Designing a minibinder against molybdopterin synthase catalytic subunit

The target is a bacterial molybdopterin synthase catalytic subunit.

Target sequence: MSFLTRSPLSLDALLGEVSSPERGGTCAFLGTVRNGPEEHGVTAIEYSAYDEMADAELGRILSEVRERWPQARAGVRHRIGKIPAGEASIAIVVAAPHRAQAFEACRYVIEEIKRRVPVWKRELRLDGTAVWVDPSGQPTTSPPVPTPSPFSRLAEREGHV

Starting binder: SNRDELKFYASLFRKIKRALKDSIGSYSNKTLNFALDFIEEAEELLADEDDYEELAKEVKKLGKKIKKELKKKKKEAQ

The two are predicted to dock like this:
């Protein structure tokens, strides 16, 4: 099963994957596309990924959770493609016997995803422009002089299913 | 700016390098060719950048590794 999807994320589906009477603490994280005062007209984010590499790295992160918190279970989905503002791009759930382990493991998963998973994104804006976001969270601005965007080749290769 | 684009390439390169590390043989030819396309664009972008000499060296080295793996897979398919 792939951890990547082009469909809207279901927190209830992820909860069903990790729930058990043995695990009384559950922590969930949703990373949602923002359009607040600082974003200045973001209508959507377009996420792209190296699918096989992203799946492999997500699988490794979940295996690390199993090793470090043997009684916890984690689920993750990362949405790719065009994601409207207000919708989730990442959903993580962790169930553990008690809340402390659930919080710890959930924090670990999101931090390692941001550090390790080869995804990239661009902001689609109200004025019809698109701006690539570097992985450090800072927007990149293209100069007005046109250079073919190297990012469009990556997006073309990932975009069909 | 050109500096923001270089930071983006550097960050994504590091993630790709990590993902390929000891697992390069497990990826499909499609994925390896996508990675090689990125590598070739990164080489071009870094060609005239004095401050990125070490990154350019790493990018070239990974490109050679990917090409070697693709050649190996081609021979195994014959």
């Amino acid at each position: 099963m792939s951890f990547l999807t082009r469909s809207p994320l279901s927190l209830d589906a992820l909860l069903g994957e990790v729930s058990s009477p043995e695990r009384g603490g559950t922590c969930a994280f949703l990373g949602t596309v923002r359009n607040g005062p600082e974003e200045h007209g973001v209508t959507a984010i377009e996420y792209s990924a190296y699918d096989e590499m992203a799946d492999a790295e997500l699988g490794r992160i979940l295996s690390e959770v199993r090793e470090r918190w043997p009684q916890a279970r984690a689920g993750v989905r990362h949405r790719i493609g065009k994601i409207p503002a207000g919708e989730a791009s990442i959903a993580i759930v962790v169930a553990a016997p008690h809340r402390a382990q659930a919080f710890e493991a959930c924090r670990y998963v999101i931090e390692e995803i941001k550090r390790r998973v080869p995804v990239w994104k661009r902001e689609l804006r109200l004025d019809g422009t698109a701006v690539w976001v570097d992985p450090s969270g800072q927007p990149t601005t293209s100069p007005p002089v046109p250079t073919p965007s190297p990012f469009s080749r990556l997006a073309e290769r990932e975009g069909h299913v | 700016s050109n500096r923001d684009e270089l930071k983006f390439y550097a960050s994504l390169f590091r993630k790709i390098k990590r993902a390929l590390k000891d697992s390069i043989g497990s990826y499909s030819n499609k994925t390896l060719n996508f990675a090689l396309d990125f590598i070739e664009e990164a080489e071009e972008l870094l060609a005239d950048e004095d401050d990125y000499e070490e990154l350019a060296k790493e990018v070239k080295k990974l490109g050679k590794k990917i090409k070697k793996e693709l050649k190996k897979k081609k021979k195994e398919a014959q």

All structures and binding outcomes here are computed predictions, not measurements.

1. The first mutant is Leu12Asn, in binder helix 1, where leucine rests against target Pro118 and Trp120. What follows for predicted binding is impairment. Asparagine only grazes Trp120, probably because a short polar amide is a poor partner for these nonpolar rings. The starting design remains the incumbent, the best so far.

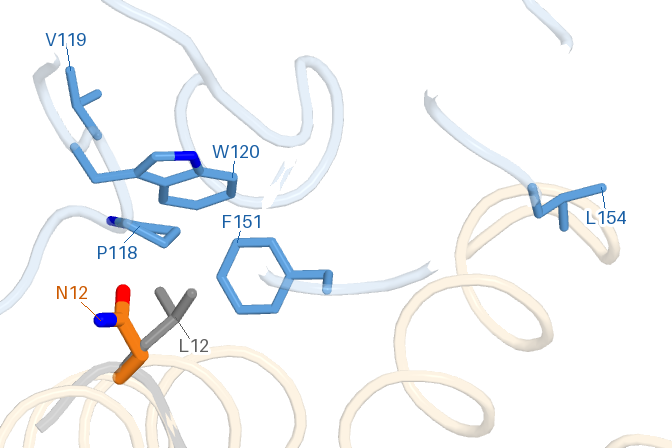
Leu12Asn beside target Pro118 and Trp120, with the old side chain gray, the new one orange and target residues blue. In every panel, a dashed line is a polar contact in that particular model; the discussion ignores those that don't recur across predictions.

2. Tyr27Gln alters the binder loop between helices 1 and 2, where tyrosine lies against target Glu52, Met53 and Ala56. The change leaves a much weaker predicted binder and is dropped. No reliable bound arrangement emerges, so there are no new contacts to read. The broad ring may provide an anchor that flexible glutamine cannot.

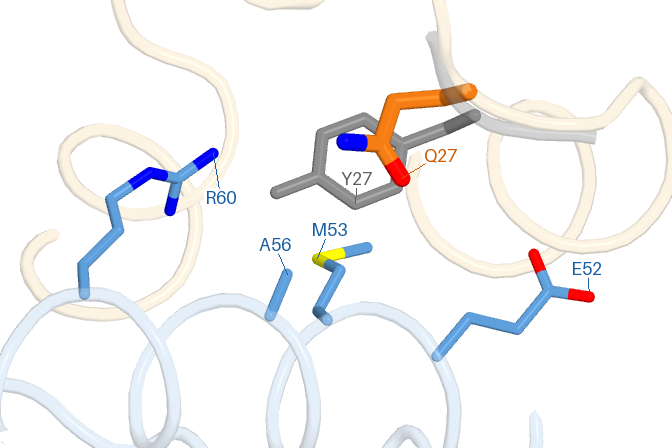
Tyr27Gln with target Glu52, Met53 and Ala56.

3. Phe34Tyr adds a hydroxyl to a helix 2 ring that touches target Tyr50, Arg157 and Glu158. Compared with the incumbent, it produces roughly equivalent predicted binding. Tyrosine keeps only the Tyr50 contact, suggesting that the others contribute little. The incumbent stays.

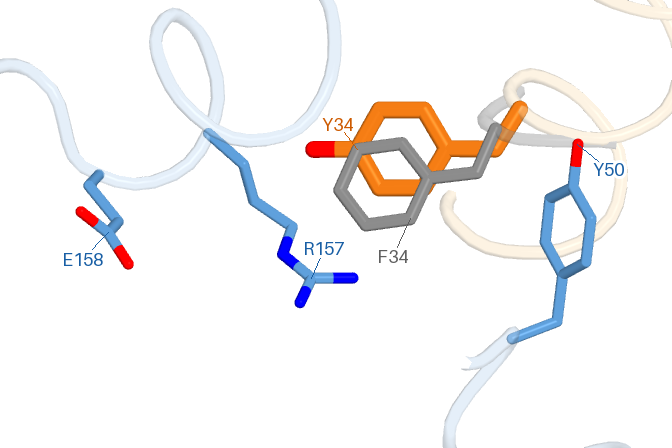
Phe34Tyr with target Tyr50, Arg157 and Glu158.

4. Asp4Glu lengthens an acid early in helix 1 that brushes target Thr140 and Thr141. With it, the binder is expected to bind about as tightly. Glutamate brushes target Val145 instead, apparently trading one marginal contact for another, and is not kept.

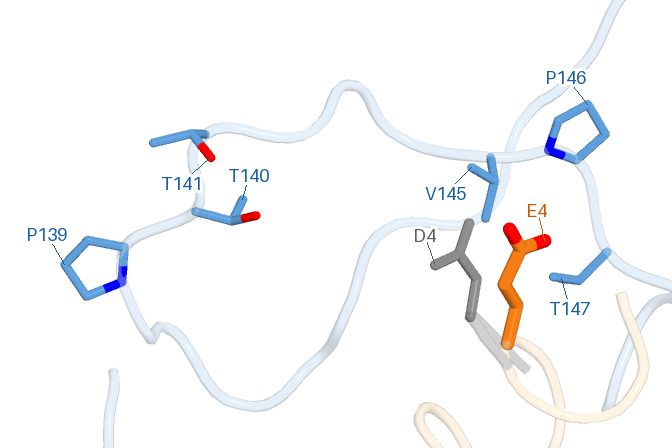
Asp4Glu with target Thr140, Thr141 and Val145.

5. The binder is changed by Glu5Ile + Ser11Ala + Ala35Val. In helix 1, Glu5 skims target Pro150 and Ser11 sits against target Pro135; in helix 2, Ala35 hardly reaches target Tyr50 and Met53. What follows is a predicted enhancement, and this mutant becomes the incumbent. Ile5 meets target Pro143, Ala11 retains Pro135, and Val35 now packs against Tyr50 and Met53. Binder Ala19 also gains target Glu57. A better match of nonpolar surfaces is the likely reason, though no single change can take the credit.

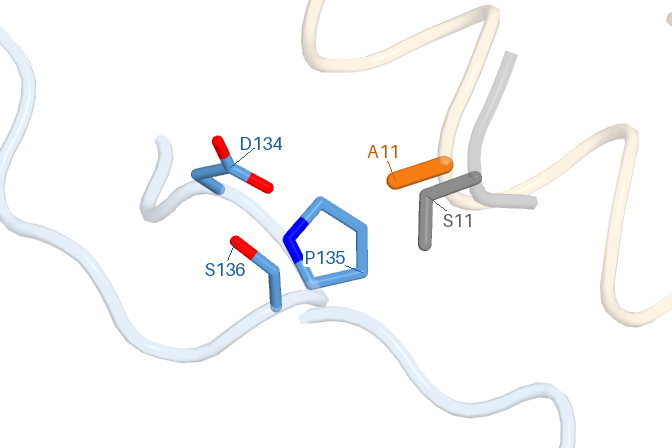
Ser11Ala with target Asp134, Pro135 and Ser136.

6. Ala19Ile enlarges a helix 1 residue that touches target Met53 and Glu57. It leaves a binder predicted to be about equally good, and is set aside. Isoleucine additionally reaches target Pro118, but binder Lys15 loses that proline and binder Ser23 loses its hydrogen bond to target Arg60. The gains and losses may cancel.

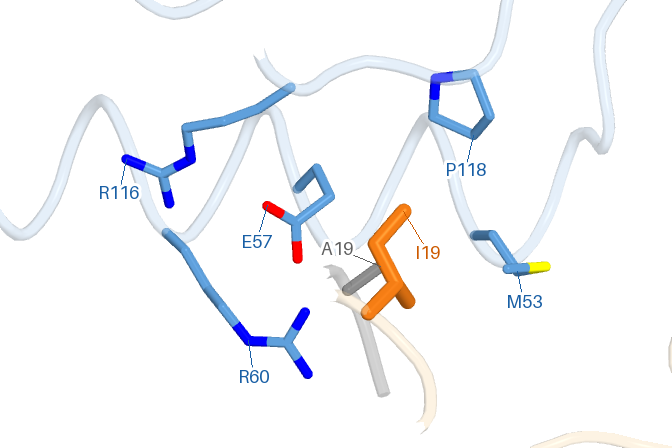
Ala19Ile with target Met53, Glu57, Arg60 and Pro118.

7. Phe34Glu puts an acid in place of the helix 2 ring, which in the incumbent touches target Tyr50 and Arg157. The comparison yields tighter predicted binding, making this the new incumbent. Glutamate keeps only the Tyr50 contact, as tyrosine did, so the contacts do not explain the gain. Negative charge may suit the nearby target Arg153 and Arg157, although Glu34 forms no modelled salt bridge.

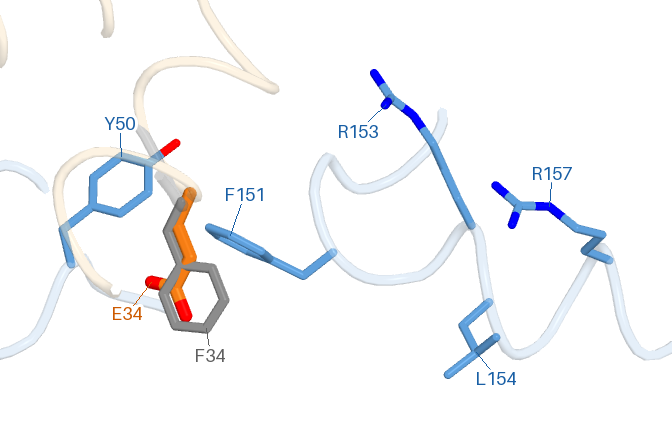
Phe34Glu with target Tyr50, Arg153 and Arg157.

8. Ala19Ile + Glu53Lys + Lys73Gln combines the alanine facing target Met53 and Glu57 with two binder helix 3 positions that have no lasting target contact. The mutant is expected to bind about as tightly as the incumbent, which stays. Ile19 again reaches target Pro118 while binder Lys15 loses it, hinting that they compete for space. The new helix 3 residues remain clear of the target.

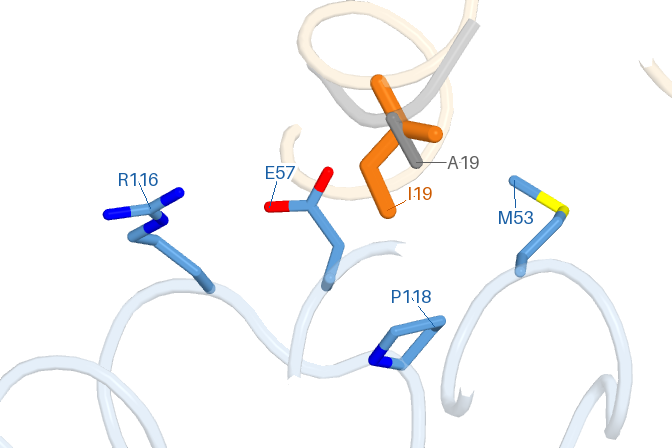
Ala19Ile with target Met53, Glu57, Arg116 and Pro118.

9. The binder is changed by Glu53Lys alone, reversing a helix 3 charge away from the interface. No net effect on binding is predicted, and the change is not kept. Lysine finds no steady partner either, so it is probably too distant to matter.

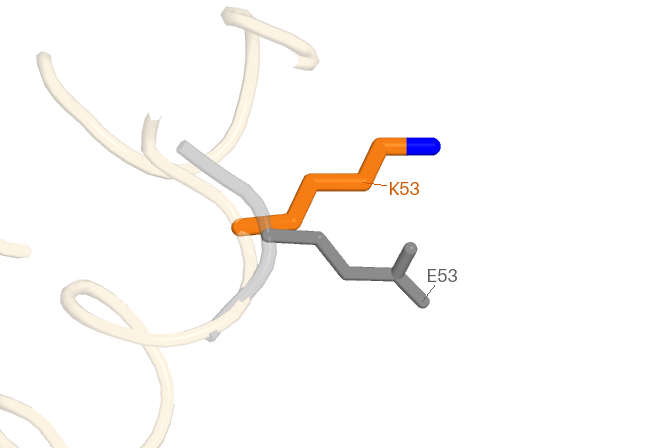
Glu53Lys in the binder, with no target residue close enough to draw.

10. Lys73Gln alone removes a charge from the other noncontacting helix 3 position. It leaves an essentially equal binder in the predictions and is also set aside. Glutamine stays off the target. Together with the previous mutant, this argues against large opposing effects being hidden in mutant 8.

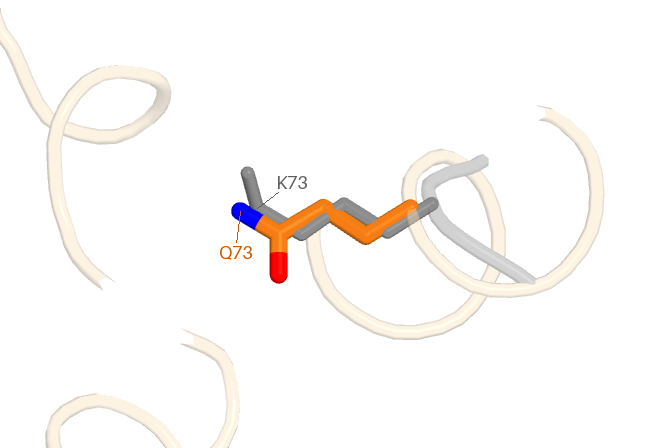
Lys73Gln in the binder, with no target residue close enough to draw.

11. Ile5Leu + Ile16Leu + Phe38Met exchanges nonpolar residues for similar ones. In helix 1, Ile5 now lies against target Val145 and Thr147, and Ile16 against target Tyr50 and Met53; Phe38 in helix 2 just grazes Tyr50. Compared with the incumbent, the set produces far looser predicted binding and is discarded. Leu5 loses steady contact, although Leu16 adds target Pro118 and Met38 finds target Phe151. Side-chain shape may matter as much as hydrophobicity, but the contacts do not clearly explain so large a drop.

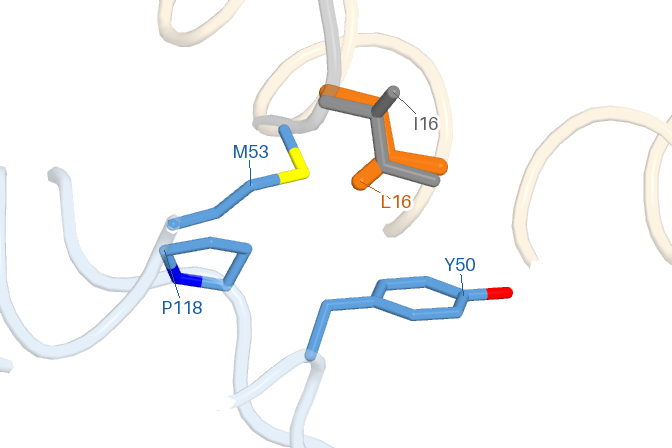
Ile16Leu with target Tyr50, Met53 and Pro118.

12. Next is Asp4Glu + Lys15Ala + Tyr27Phe. Asp4 touches target Val145, and Tyr27 covers target Glu52, Met53 and Ala56. Lys15, in helix 1, hydrogen-bonds to the backbone of target Lys114, Val117 and Pro135 while leaning on Arg116 and Pro118. With these changes, the binder is expected to bind far less tightly, so the incumbent stands. Glu4 gains hydrogen bonds to target Thr141 and Ser142, and Phe27 preserves the ring's contacts, but Ala15 keeps only Pro118. Losing the lysine amine, a good donor to backbone carbonyls, is the likeliest cause, though it is not tested alone.

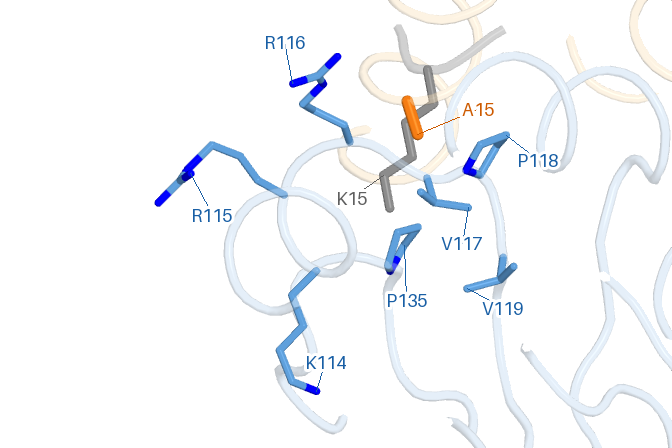
Lys15Ala with target Lys114, Val117, Pro118 and Pro135.

13. The binder is changed by Ser1Arg + Leu12Ala + Glu41Lys. The terminal Ser1 skims target Val145, Leu12 rests on target Pro118 and Trp120, and Glu41 in helix 2 forms a salt bridge with target Arg153. What follows is a predicted impairment, and the set is dropped. Arg1 has no steady partner, Ala12 retains only Trp120, and Lys41 loses the bridge, merely brushing target Ser149, Phe151 and Ser152. Reduced packing at position 12 would echo Leu12Asn, but placing a positive charge near arginine could also contribute.

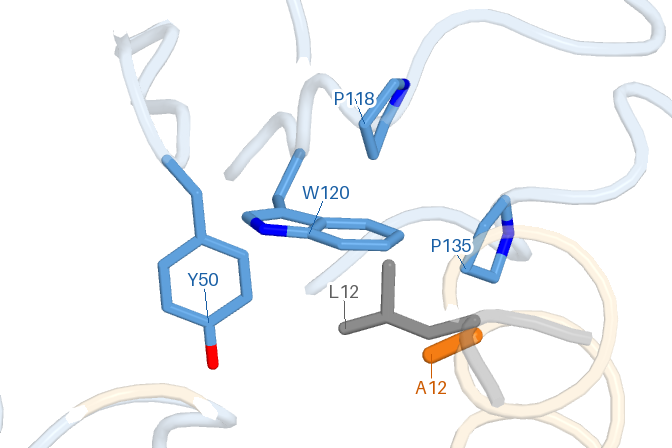
Leu12Ala with target Pro118 and Trp120.

14. Ile5Tyr + Thr31Arg + Glu41Asp alters the isoleucine against target Val145 and Thr147, the acid paired with target Arg153, and a helix 2 threonine that hydrogen-bonds to target Glu52 and touches Met53. It leaves a much weaker predicted binder and is not kept. No dependable bound arrangement is found. Tyrosine or arginine might crowd its site, or aspartate might fall short of Arg153, but these possibilities cannot be separated.

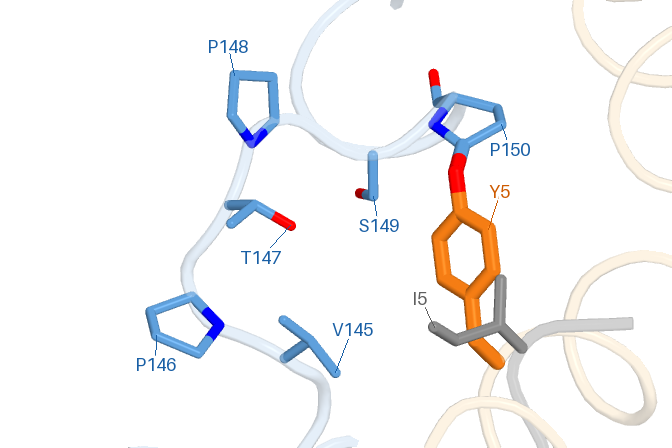
Ile5Tyr with target Val145, Thr147 and Pro150.

15. Asn29Thr changes a residue early in helix 2 that has no lasting target contact. Against the incumbent, it produces about equivalent predicted binding and is set aside. Threonine also stays off the target. Binder Glu41 loses its salt bridge while binder Asp4 gains hydrogen bonds to target Thr141, so the bridge may be dispensable or compensated.

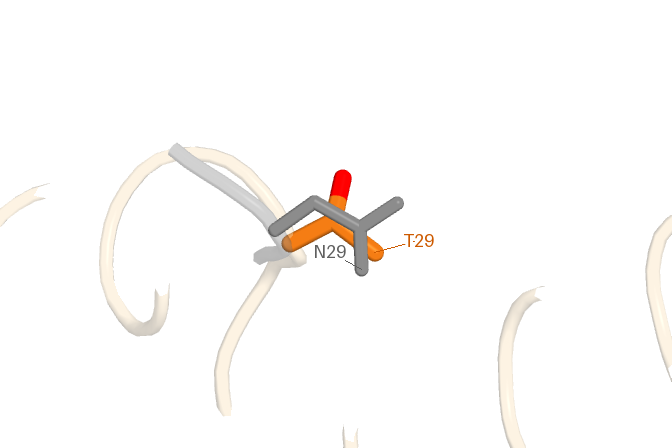
Asn29Thr in the binder, with no target residue close enough to draw.

16. In Phe8Lys + Lys15Met + Val35Phe, the original Phe8 of helix 1 nestles against target Trp120, Trp132, Val133 and Pro135. Lys15 bonds to the target backbone, and Val35 meets target Tyr50 and Met53. The mutant is expected to bind far less tightly and is discarded. The binder shifts on the target: Lys8 has no steady contact, Met15 keeps only Pro118, and binder Ala11 and Leu12 lose their packing, while Phe35 holds Tyr50 and Met53. Removing both the aromatic anchor and the amine plausibly unseats helix 1, though the bulkier Phe35 may share the blame.

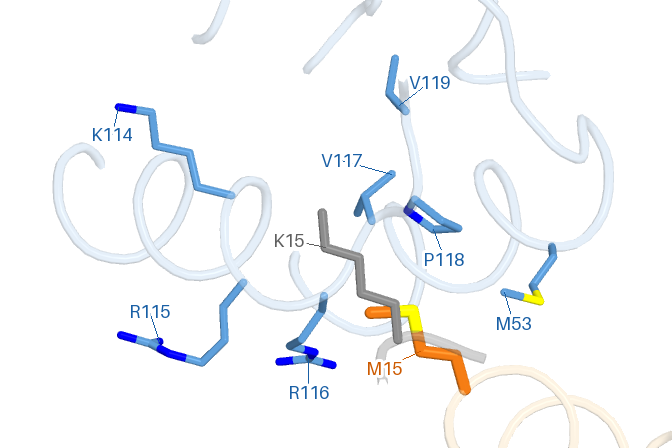
Lys15Met with target Lys114, Arg116, Val117 and Pro118.

The best design overall is mutant 7, carrying Glu5Ile + Ser11Ala + Phe34Glu + Ala35Val. It is predicted to bind far better than the start, with a confidently modelled interface.

Final binder: SNRDILKFYAALFRKIKRALKDSIGSYSNKTLNEVLDFIEEAEELLADEDDYEELAKEVKKLGKKIKKELKKKKKEAQ

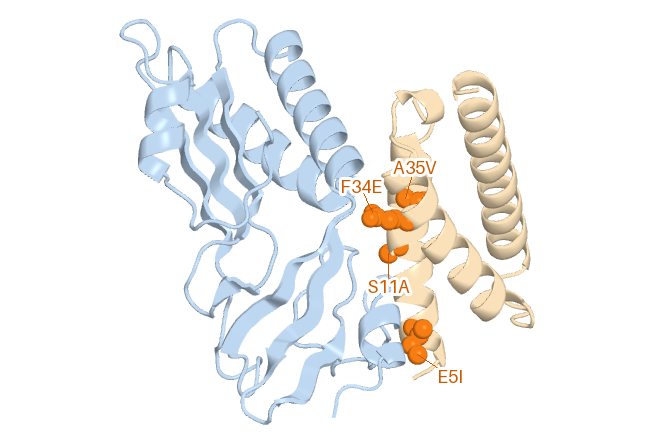
The final complex, with the target pale blue, the binder pale orange and side chains that differ from the start as orange spheres.

For this target, the predictions favor a nonpolar face on binder helix 1: an aromatic ring at position 8 against target Trp120 and Trp132, and leucine at 12 against target Pro118 and Trp120. They also favor Lys15 donating hydrogen bonds to the target backbone, and the set of Ile5, Ala11 and Val35. Around target Tyr50, Glu52 and Met53, the modelled interface relies on the binder's branched Ile16 and Val35, aromatic Tyr27 and hydrogen-bonding Ser28 and Thr31. Near target Arg153, the predictions prefer glutamate to a ring at binder position 34 and support keeping Glu41, with less certainty.

The clearest changes to avoid are Leu12Asn and Tyr27Gln, each predicted to weaken binding on its own. Replacing binder Ile5, Phe8, Lys15, Ile16 or Thr31 looks risky, though that evidence comes only from combined changes. The substitutions tried at binder positions 4, 19, 29, 53 and 73 offer no clear predicted benefit.